Engineer: This site on RluA, a bacterial RNA pseudouridine synthase, mixes greasy side chains, an exposed strand edge and charged loops. A binder has to cover the first without leaving the polar groups short of partners.

The target sequence is: MVAFDKPTGLLSVPGIGPEKADCLASRAENAISGTRIVHRLDRDTSGVIVLARDADTHRELSRQFHDRETDKTYFAVVAGTVLGEEGLIDAPLRKDLDRPPRHLVDQVQGKSAQTRWCVEARGCAPERTLLKFEPHTGRTHQLRIHACVLGHPILGDDLYAPPETVQAADRLMLHAAELVVTHPRSGERIQLVAPVPFAL

The starting minibinder, 80 residues long, is: MTQEEMLKLFLSDEEVERLKENFGRFDDDVPPKLEAKKTKDGKKRYYILEVSFLGPIGGKIKLVIERITLVDDDEDILKR

The two are predicted to dock like this:
Amino acid sequence: MVAFDKPTGLLSVPGIGPEKADCLASRAENAISGTRIVHRLDRDTSGVIVLARDADTHRELSRQFHDRETDKTYFAVVAGTVLGEEGLIDAPLRKDLDRPPRHLVDQVQGKSAQTRWCVEARGCAPERTLLKFEPHTGRTHQLRIHACVLGHPILGDDLYAPPETVQAADRLMLHAAELVVTHPRSGERIQLVAPVPFAL
Amino acid sequence: MTQEEMLKLFLSDEEVERLKENFGRFDDDVPPKLEAKKTKDGKKRYYILEVSFLGPIGGKIKLVIERITLVDDDEDILKR
């Protein structure tokens, strides 16, 4: 297998049209034949992404993500002062057909989505909070929407945050810092780490 | 050892050339990181190599690659 520290602004997989053909998956496959995507990060999310280098590894890693056997850790800078030290966000998500590419909370038609969070640090000028997220599921935009459900949008989130929160950072302040998987051949737990590229 | 020379312990020369074409030149200011340890059963060596590129996509890209070998095959791939 191979992993990257994906920069913000790079697609994980191809989008629709020739202008969205350039992505991490295409570049990795062009370099290392047989390389295949097993999971995704949002275009503007930075951090750890793992790829399989053969079909058997792809099948086994894809199974681990589907069966929730991976451990994922993200960091985000959110607007305002988060009250409390930790919690669980349990809000099901689906695609917003009226406002693509957005997703939304839907208690009836949404797919299960759960995120554990804790406060890592608080800032006071301006008020902002560094959160650690541990998602139990991997829904599209899950952490961005769950931050809004918490009442604290992620800084630089141009889909879900109010304008003043979007303008408070020069990027989406969301980073996939750690991924733990089981190696398909050895059975060893592998910790992949990408240092957080921003601060409170 | 250079980041390129270390990568050639994990990938073919052709694959390393294609990595430079797709992800740009190596970041010579960032030394490569290599972790080597044995598996819990002591039968295999596990290697994780981290290298950095000055990618054309608006920033630095890190690549992490792993290799597993039998202990009896090699003691350390850095000595090859």
């Amino acid at each position: 297998m191979v992993a990257f520290d994906k920069p913000t602004g790079l697609l994980s997989v191809p989008g629709i049209g020739p202008e969205k053909a350039d992505c991490l998956a295409s570049r990795a496959e062009n370099a290392i034949s047989g390389t295949r995507i097993v999971h995704r990060l949002d275009r503007d999310t930075s951090g750890v992404i793992v790829l399989a280098r053969d079909a058997d590894t792809h099948r086994e890693l894809s199974r681990q993500f589907h069966d929730r056997e991976t451990d994922k850790t993200y960091f985000a800078v959110v607007a305002g002062t988060v009250l409390g030290e930790e919690g669980l966000i349990d809000a099901p998500l689906r695609k917003d057909l009226d406002r693509p590419p957005r997703h939304l909370v839907d208690q009836v038609q949404g797919k299960s989505a759960q995120t554990r969070w804790c406060v890592e640090a608080r800032g006071c000028a301006p008020e902002r909070t560094l959160l650690k997220f541990e998602p139990h599921t991997g829904r599209t935009h899950q952490l961005r929407i769950h931050a809004c459900v918490l009442g604290h949008p992620i800084l630089g989130d141009d889909l879900y945050a109010p304008p003043e929160t979007v303008q408070a950072a020069d990027r989406l302040m969301l980073h996939a810092a750690e991924l733990v998987v089981t190696h398909p051949r050895s059975g060893e737990r592998i910790q992949l780490v990408a240092p957080v590229p921003f601060a409170l | 050892m250079t980041q390129e020379e270390m990568l050639k312990l994990f990938l073919s020369d052709e694959e390393v050339e294609r990595l430079k074409e797709n992800f740009g030149r190596f970041d010579d200011d960032v030394p490569p990181k290599l972790e080597a340890k044995k598996t819990k059963d002591g039968k295999k060596r596990y290697y994780i190599l981290e290298v950095s590129f000055l990618g054309p996509i608006g920033g630095k890209i890190k690549l992490v690659i792993e290799r597993i070998t039998l202990v009896d095959d090699d003691e350390d791939i850095l000595k090859r």

Analyst: All the structures and binding effects here are computed, not measured. At the start, the binder's second helix lies against the target around Arg27 to Ile32, and its third strand runs along the target's first.

Engineer: Binder Glu66, in that third strand, hydrogen-bonds to target His183 and the backbone of Met1. How would Glu66Phe change the interaction?

Analyst: It is predicted to strengthen it, so the swap enters the parent sequence, our best design so far. Phe66 pairs backbone to backbone with target Met1 and rests against Met1, Ile190 and Leu192. This greasy patch probably prefers a nonpolar side chain to a carboxylate.

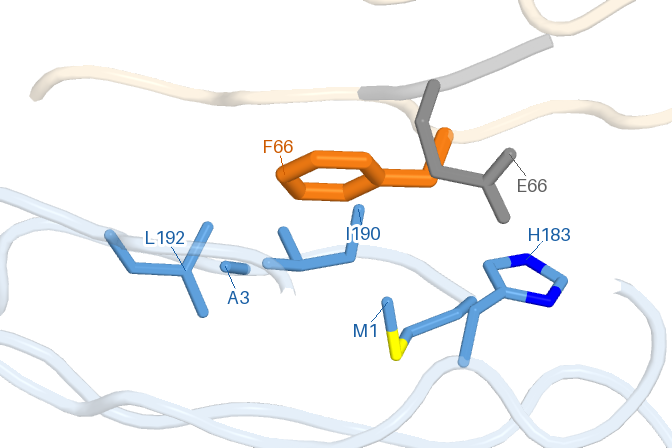
Glu66Phe, with the old side chain gray, the new one orange, and target Met1, Ala3, His183, Ile190 and Leu192 blue. Only one of the repeated predictions is pictured each time, with dashes for its possible hydrogen bonds; the description keeps to bonds found in a majority of the models.

Engineer: In a binder loop, Ile57 touches target Arg27 and Gly58 grazes Pro7. Does Ile57Val + Gly58Tyr improve on the parent sequence?

Analyst: Yes, predicted binding improves, and both swaps stay. Val57 has no lasting contact, while Tyr58 covers target Pro7, Gly9 and Leu10. The ring may supply surface that glycine lacks, though the trial doesn't separate the swaps.

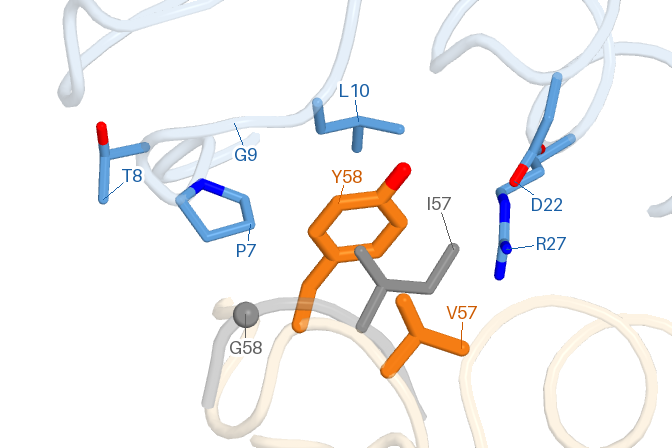
Ile57Val + Gly58Tyr near target Pro7, Gly9, Leu10 and Arg27.

Engineer: Glu15, in the binder's second helix, only brushes target Ala31, Ile32 and Ser33. Does Glu15Phe undermine what the parent sequence does well?

Analyst: Yes, severely in the prediction, and it is dropped. The variant can't be placed reliably on the target, so there are no new contacts to explain the loss.

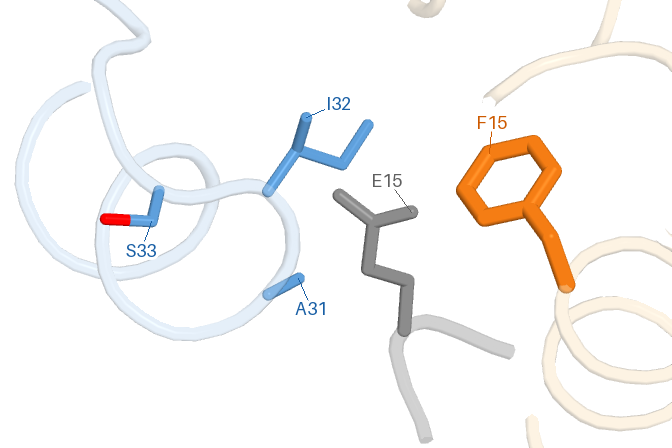
Glu15Phe laid onto the earlier design's pose, beside target Ala31, Ile32 and Ser33.

Engineer: Binder Arg18 hydrogen-bonds to the backbone of target Asn30 and Ala31, and binder Thr39 leans on target Glu188. Would Arg18Ala + Thr39Tyr be a gain or a loss?

Analyst: A predicted loss, so neither stays. Ala18 still touches target Ala31 but makes no hydrogen bonds. Tyr39 moves to target Ser186, which binder Ile68 leaves. Arginine suits the free carbonyls at a helix end, so its removal plausibly contributes.

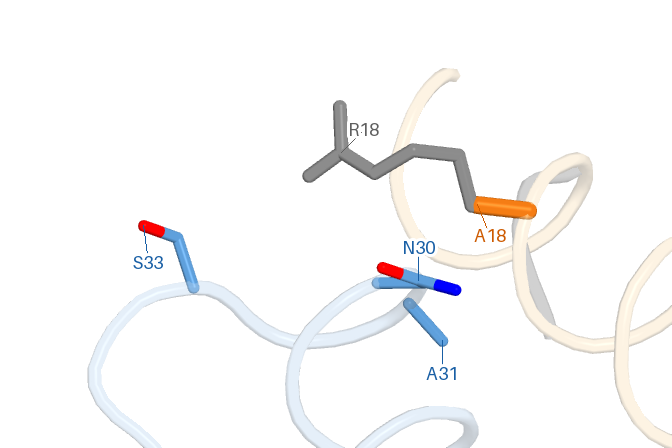
Arg18Ala with target Asn30, Ala31 and Ser33.

Engineer: Binder Lys60 sits in a loop, just within reach of target Pro7. What would Lys60Gln do to the interaction?

Analyst: It likely wouldn't change it, by the prediction, and Lys60 remains. Gln60 is equally peripheral, which may explain why. Binder Tyr46 picks up target His183 and Ser186 without evident benefit.

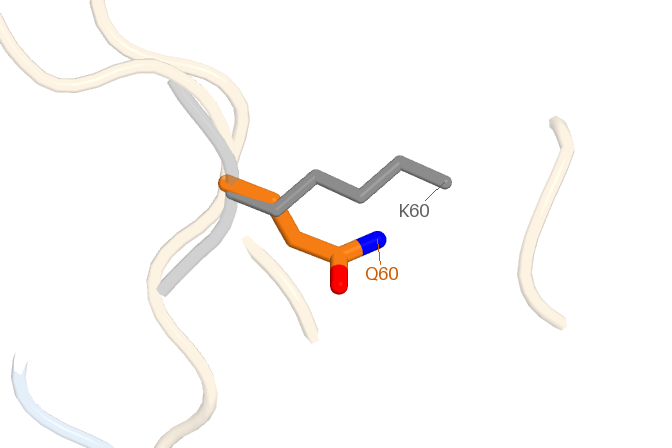
Lys60Gln, with no target residue close enough to be drawn.

Engineer: Binder Leu19 lies against target Ala31 and Ile32, and Phe66 against Met1, Ile190 and Leu192. Does Leu19Met + Phe66Ile bind better?

Analyst: No, computed binding is on a par, and the parent sequence stands. Met19 keeps leucine's partners, while Ile66 hardly reaches target Met1. The ring's packing there therefore seems dispensable, unless methionine compensates.

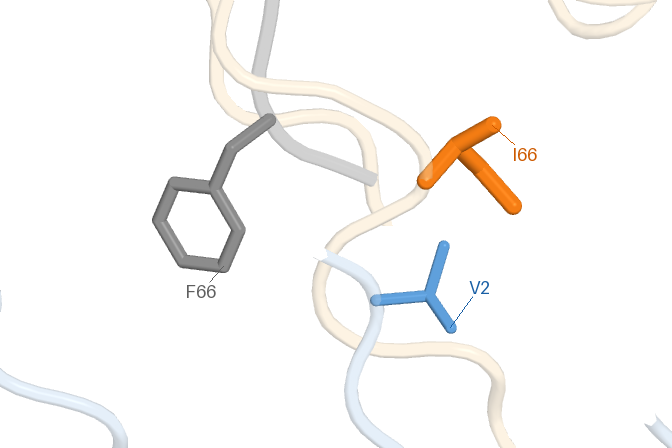
Phe66Ile near target Val2, with the old binder laid onto the new pose.

Engineer: Binder Thr39 touches target Glu188, and binder Ile61, in another loop, meets target Phe4 and Pro7. Does Thr39Ser + Ile61Lys undermine the parent sequence?

Analyst: No, it is predicted to build on it, and both carry forward. Ser39 stays on Glu188, Lys61 has no stable partner, and the pose shifts. Binder Tyr58 leaves target Pro7, Gly9 and Leu10 for Glu19 and Asp22, and the backbone of binder Pro56 bonds to target Arg27.

The third strand also changes register: binder Val71 now pairs with target Met1, and binder Phe66 covers target Pro7 and Leu10. Perhaps lysine disfavors the old nonpolar seat, but neither swap can be credited alone.

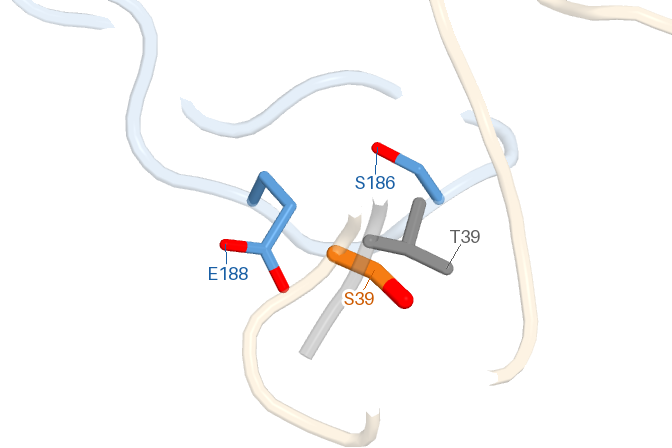
Thr39Ser with target Ser186 and Glu188.

Engineer: Binder Asn22 hydrogen-bonds to target Arg27 and Asn30, while Val71 contacts target Met1 and Ile190. Is Asn22Gln + Val71Ala a gain or a loss?

Analyst: A large predicted loss, and both are discarded. Gln22 keeps its backbone bond to Arg27 but touches Asn30 without bonding. Ala71 still pairs with Met1 and adds a backbone bond to target His183, yet loses Ile190. Binder Pro56 also lets go of Arg27. A longer amide may misalign a hydrogen bond, and alanine may cover too little.

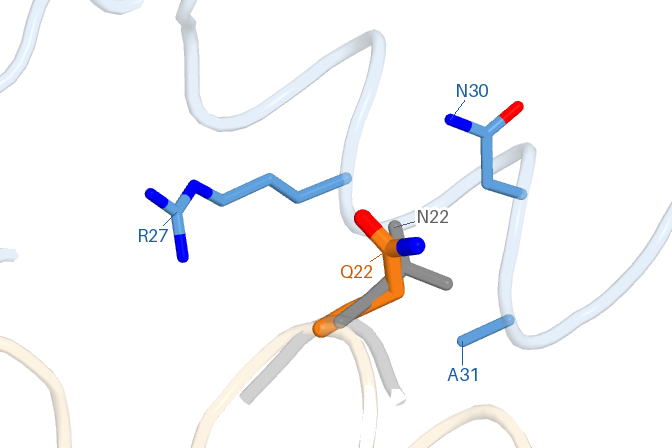
Asn22Gln with target Arg27, Asn30 and Ala31.

Engineer: Binder Glu15 now rests on target Ile32, Ser39 on Glu188, and Asp76, in the third helix, skims target Arg185. How would Glu15Met + Ser39Tyr + Asp76Glu affect binding?

Analyst: It is expected to weaken it greatly, so none is kept. Met15 still meets Ile32, Tyr39 turns to target Ser186, and Glu76 holds nothing steadily. Binder Leu11 loses target Ile32, and Val71 loses Ile190. A hydrophobic residue at 15 and tyrosine at 39 each accompany an earlier loss too, so either could contribute.

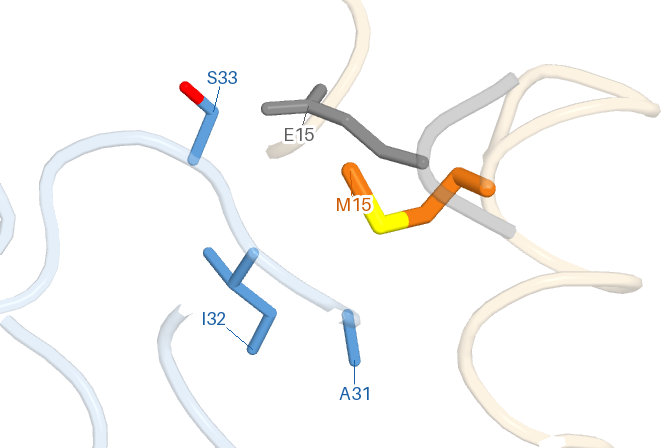
Glu15Met with target Ala31, Ile32 and Ser33.

Engineer: Along the binder's strand, Phe66 covers target Pro7 and Leu10, Ile68 meets Phe4, and Thr69 pairs with the backbone of Ala3. Is Phe66Met + Ile68Phe + Thr69Ala an improvement?

Analyst: No, modelled binding declines sharply, and the parent sequence stays. The pose shifts, Met66 merely brushes target Ala3, and Phe68 and Ala69 find no lasting partners. The binder's loop loses its bonds to target Arg27 and Asp22. Strand pairing probably depends on side chains that fit and favor a strand.

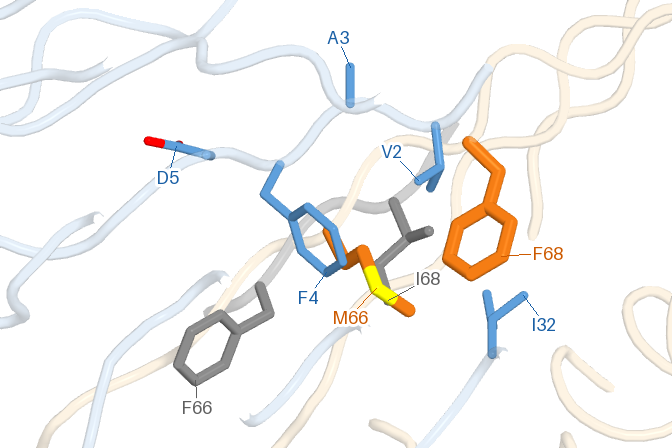
Phe66Met + Ile68Phe near target Val2, Ala3, Phe4 and Asp5, with the old binder laid onto the new pose.

Engineer: Binder Ser39 and Lys40 both touch target Glu188, and Phe66 lies over Pro7 and Leu10. Does Ser39Asn + Lys40Glu + Phe66Pro undermine that arrangement?

Analyst: Yes, predicted binding falls, and the swaps are set aside. Asn39 still touches Glu188, Glu40 keeps only the backbone bond to it, and Pro66 moves to target Asp5. Binder Asn22 and Phe23 lose target Arg27 and Leu24 respectively, although binder Leu63 gains contacts. Proline may distort the strand, and Glu40 may repel Glu188.

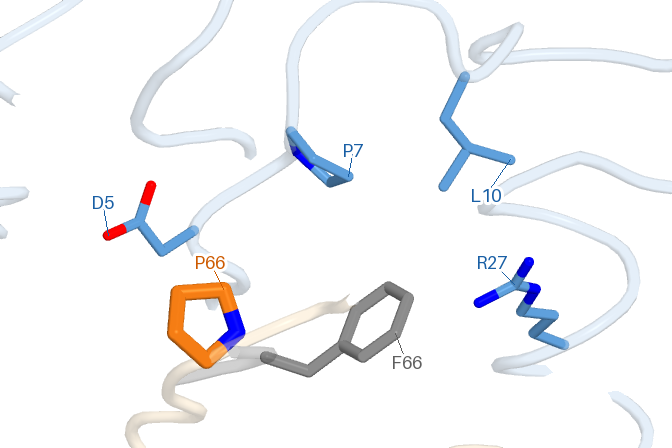
Phe66Pro with target Asp5, Pro7, Leu10 and Arg27.

Engineer: Binder Leu19 sits on target Ala31 and Ile32, Tyr46 in the second strand on Glu188 and Ile190, and Ile68 on Phe4. Would Leu19Gly + Tyr46Thr + Ile68Arg be a gain or a loss?

Analyst: A heavy predicted loss, with nothing carried forward. No dependable pose emerges, so any reason is conjecture: glycine can loosen a helix, threonine covers less than tyrosine, and arginine brings charge to a nonpolar contact.

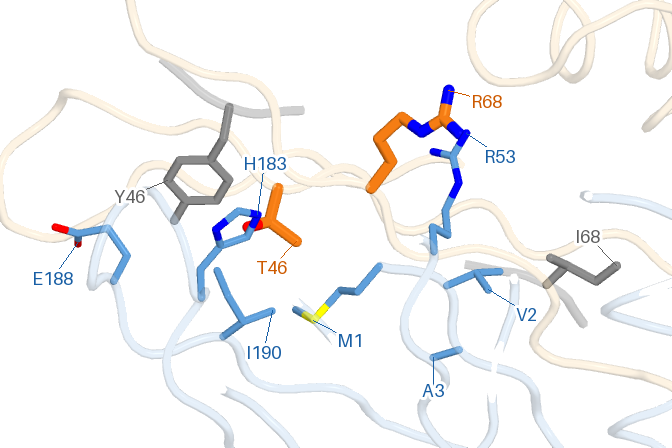
Tyr46Thr + Ile68Arg laid onto the earlier design's pose, with target residues including Val2, Ala3, Glu188 and Ile190.

Engineer: Binder Pro56 bonds through its backbone to target Arg27, Val57 only grazes the surface around target Leu10, and Asp72 forms a salt bridge with target Arg53. How would Pro56Lys + Val57Ile + Asp72Glu change the interaction?

Analyst: It would strengthen it in the model, and all three join the parent sequence. Lys56 and Glu72 preserve the old bonds, while the restored Ile57 reaches target Pro7 and Leu10. Binder Arg80 no longer sits near the like charge of Arg53, though binder Tyr46 loses Glu188 and Val71 loses Ile190. Added loop packing and reduced repulsion may both help.

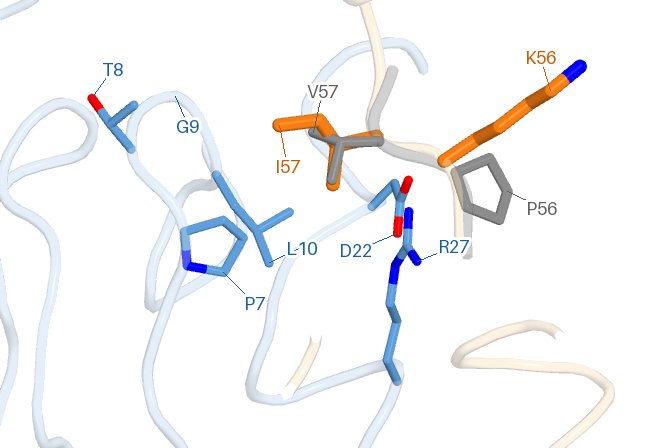
Pro56Lys + Val57Ile near target Pro7, Leu10, Asp22 and Arg27.

Engineer: Binder Tyr58 now makes only glancing contact with target Glu19 and Asp22. Does Tyr58Arg improve binding?

Analyst: No, predicted binding is level, so Tyr58 stays. Arg58 hydrogen-bonds to the backbone of target Pro18, and lies against Asp22 with a bond from its own backbone. These contacts may only repay the cost of displacing water and ordering a flexible side chain.

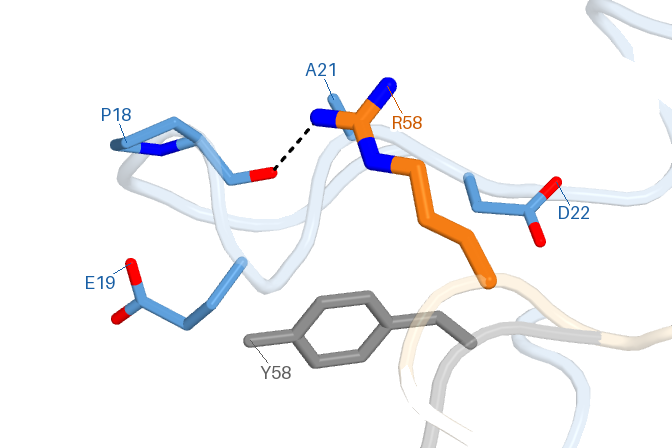
Tyr58Arg with target Pro18, Glu19, Ala21 and Asp22.

Engineer: Binder Arg18 bonds to the backbone of target Asn30 and Ala31, Leu70 touches target Val2, and Glu75 forms a salt bridge with target Arg185. Does Arg18His + Leu70Gln + Glu75Asp undermine the parent sequence?

Analyst: Yes, by a wide predicted margin, and it is rejected. The pose shifts, His18 only touches Ala31, and Gln70 and Asp75 disengage. Binder Ser39 and Lys44 also lose contacts with the target's Arg185 to Glu188 loop. Histidine and aspartate may be too short, and glutamine too polar for Val2.

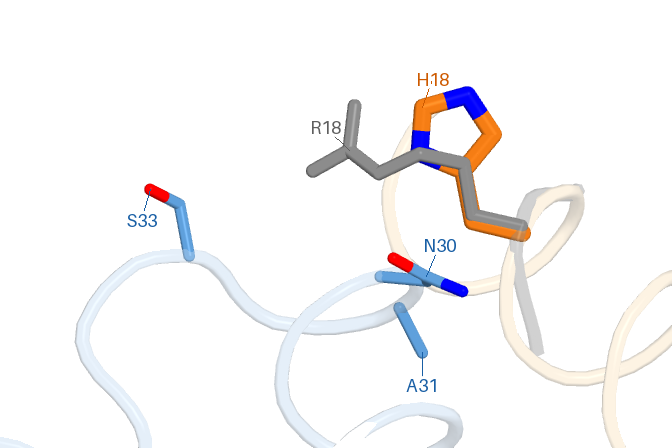
Arg18His with target Asn30, Ala31 and Ser33.

Engineer: Binder Ile68 rests against target Phe4. Is Ile68Val a gain or a loss?

Analyst: Neither, as computed, and Ile68 is retained. Val68 still meets Phe4, suggesting that a smaller branched side chain suffices. Elsewhere, binder Lys44 loses its bond to the backbone of target Arg185.

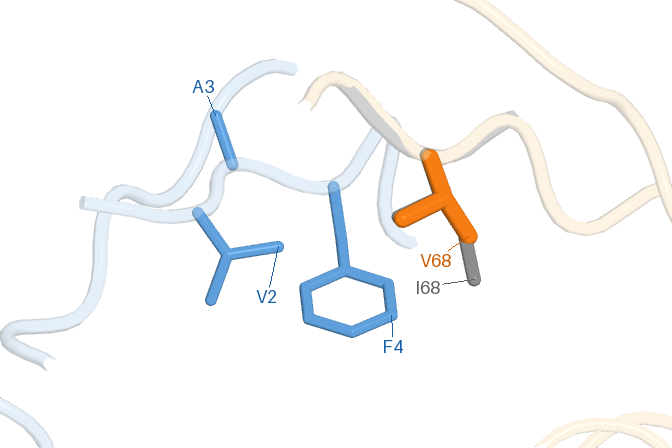
Ile68Val with target Val2, Ala3 and Phe4.

Engineer: Which design comes out best overall?

Analyst: The one carrying Thr39Ser + Pro56Lys + Gly58Tyr + Ile61Lys + Glu66Phe + Asp72Glu. It is predicted to bind far better than the start, with a confidently modelled interface.

Its sequence is: MTQEEMLKLFLSDEEVERLKENFGRFDDDVPPKLEAKKSKDGKKRYYILEVSFLGKIYGKKKLVIFRITLVEDDEDILKR

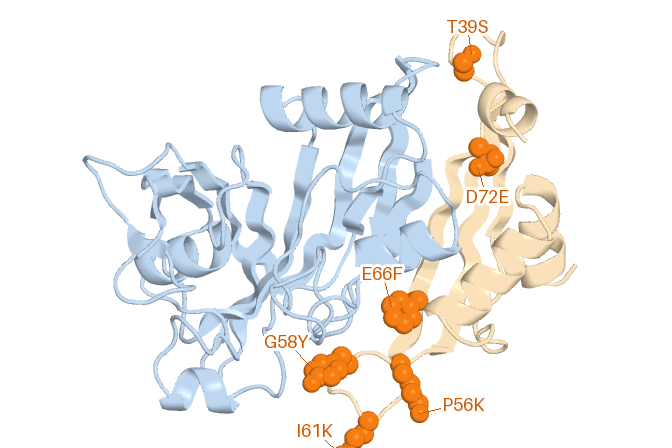
The whole final complex, with the target pale blue, the binder pale orange and side chains that differ from the start as orange spheres.

Engineer: What does this target want from a binder?

Analyst: The predictions favor a strand paired along its exposed edge, with binder Arg67, Thr69 and Val71 bonding to the backbone of target Asp5, Ala3 and Met1. Nonpolar side chains flank that pairing: binder Ile57 and Phe66 over target Pro7 and Leu10, isoleucine or valine at 68 against Phe4, and Leu70 on Val2. Binder Phe23 and Leu19 cover the target helix, and Tyr46 covers Ile190.

Around this core, they favor polar groups with suitable reach: binder Arg18 and Asn22 at the target helix's end, a small residue at 39 beside target Glu188, and glutamates at 72 and 75 facing target Arg53 and Arg185.

They disfavor large hydrophobic residues at binder position 15, tyrosine at 39, glycine in the contacting helix, and proline or polar side chains at the strand's nonpolar contacts. Apart from Glu15Phe, those warnings come from combined swaps, so each is tentative.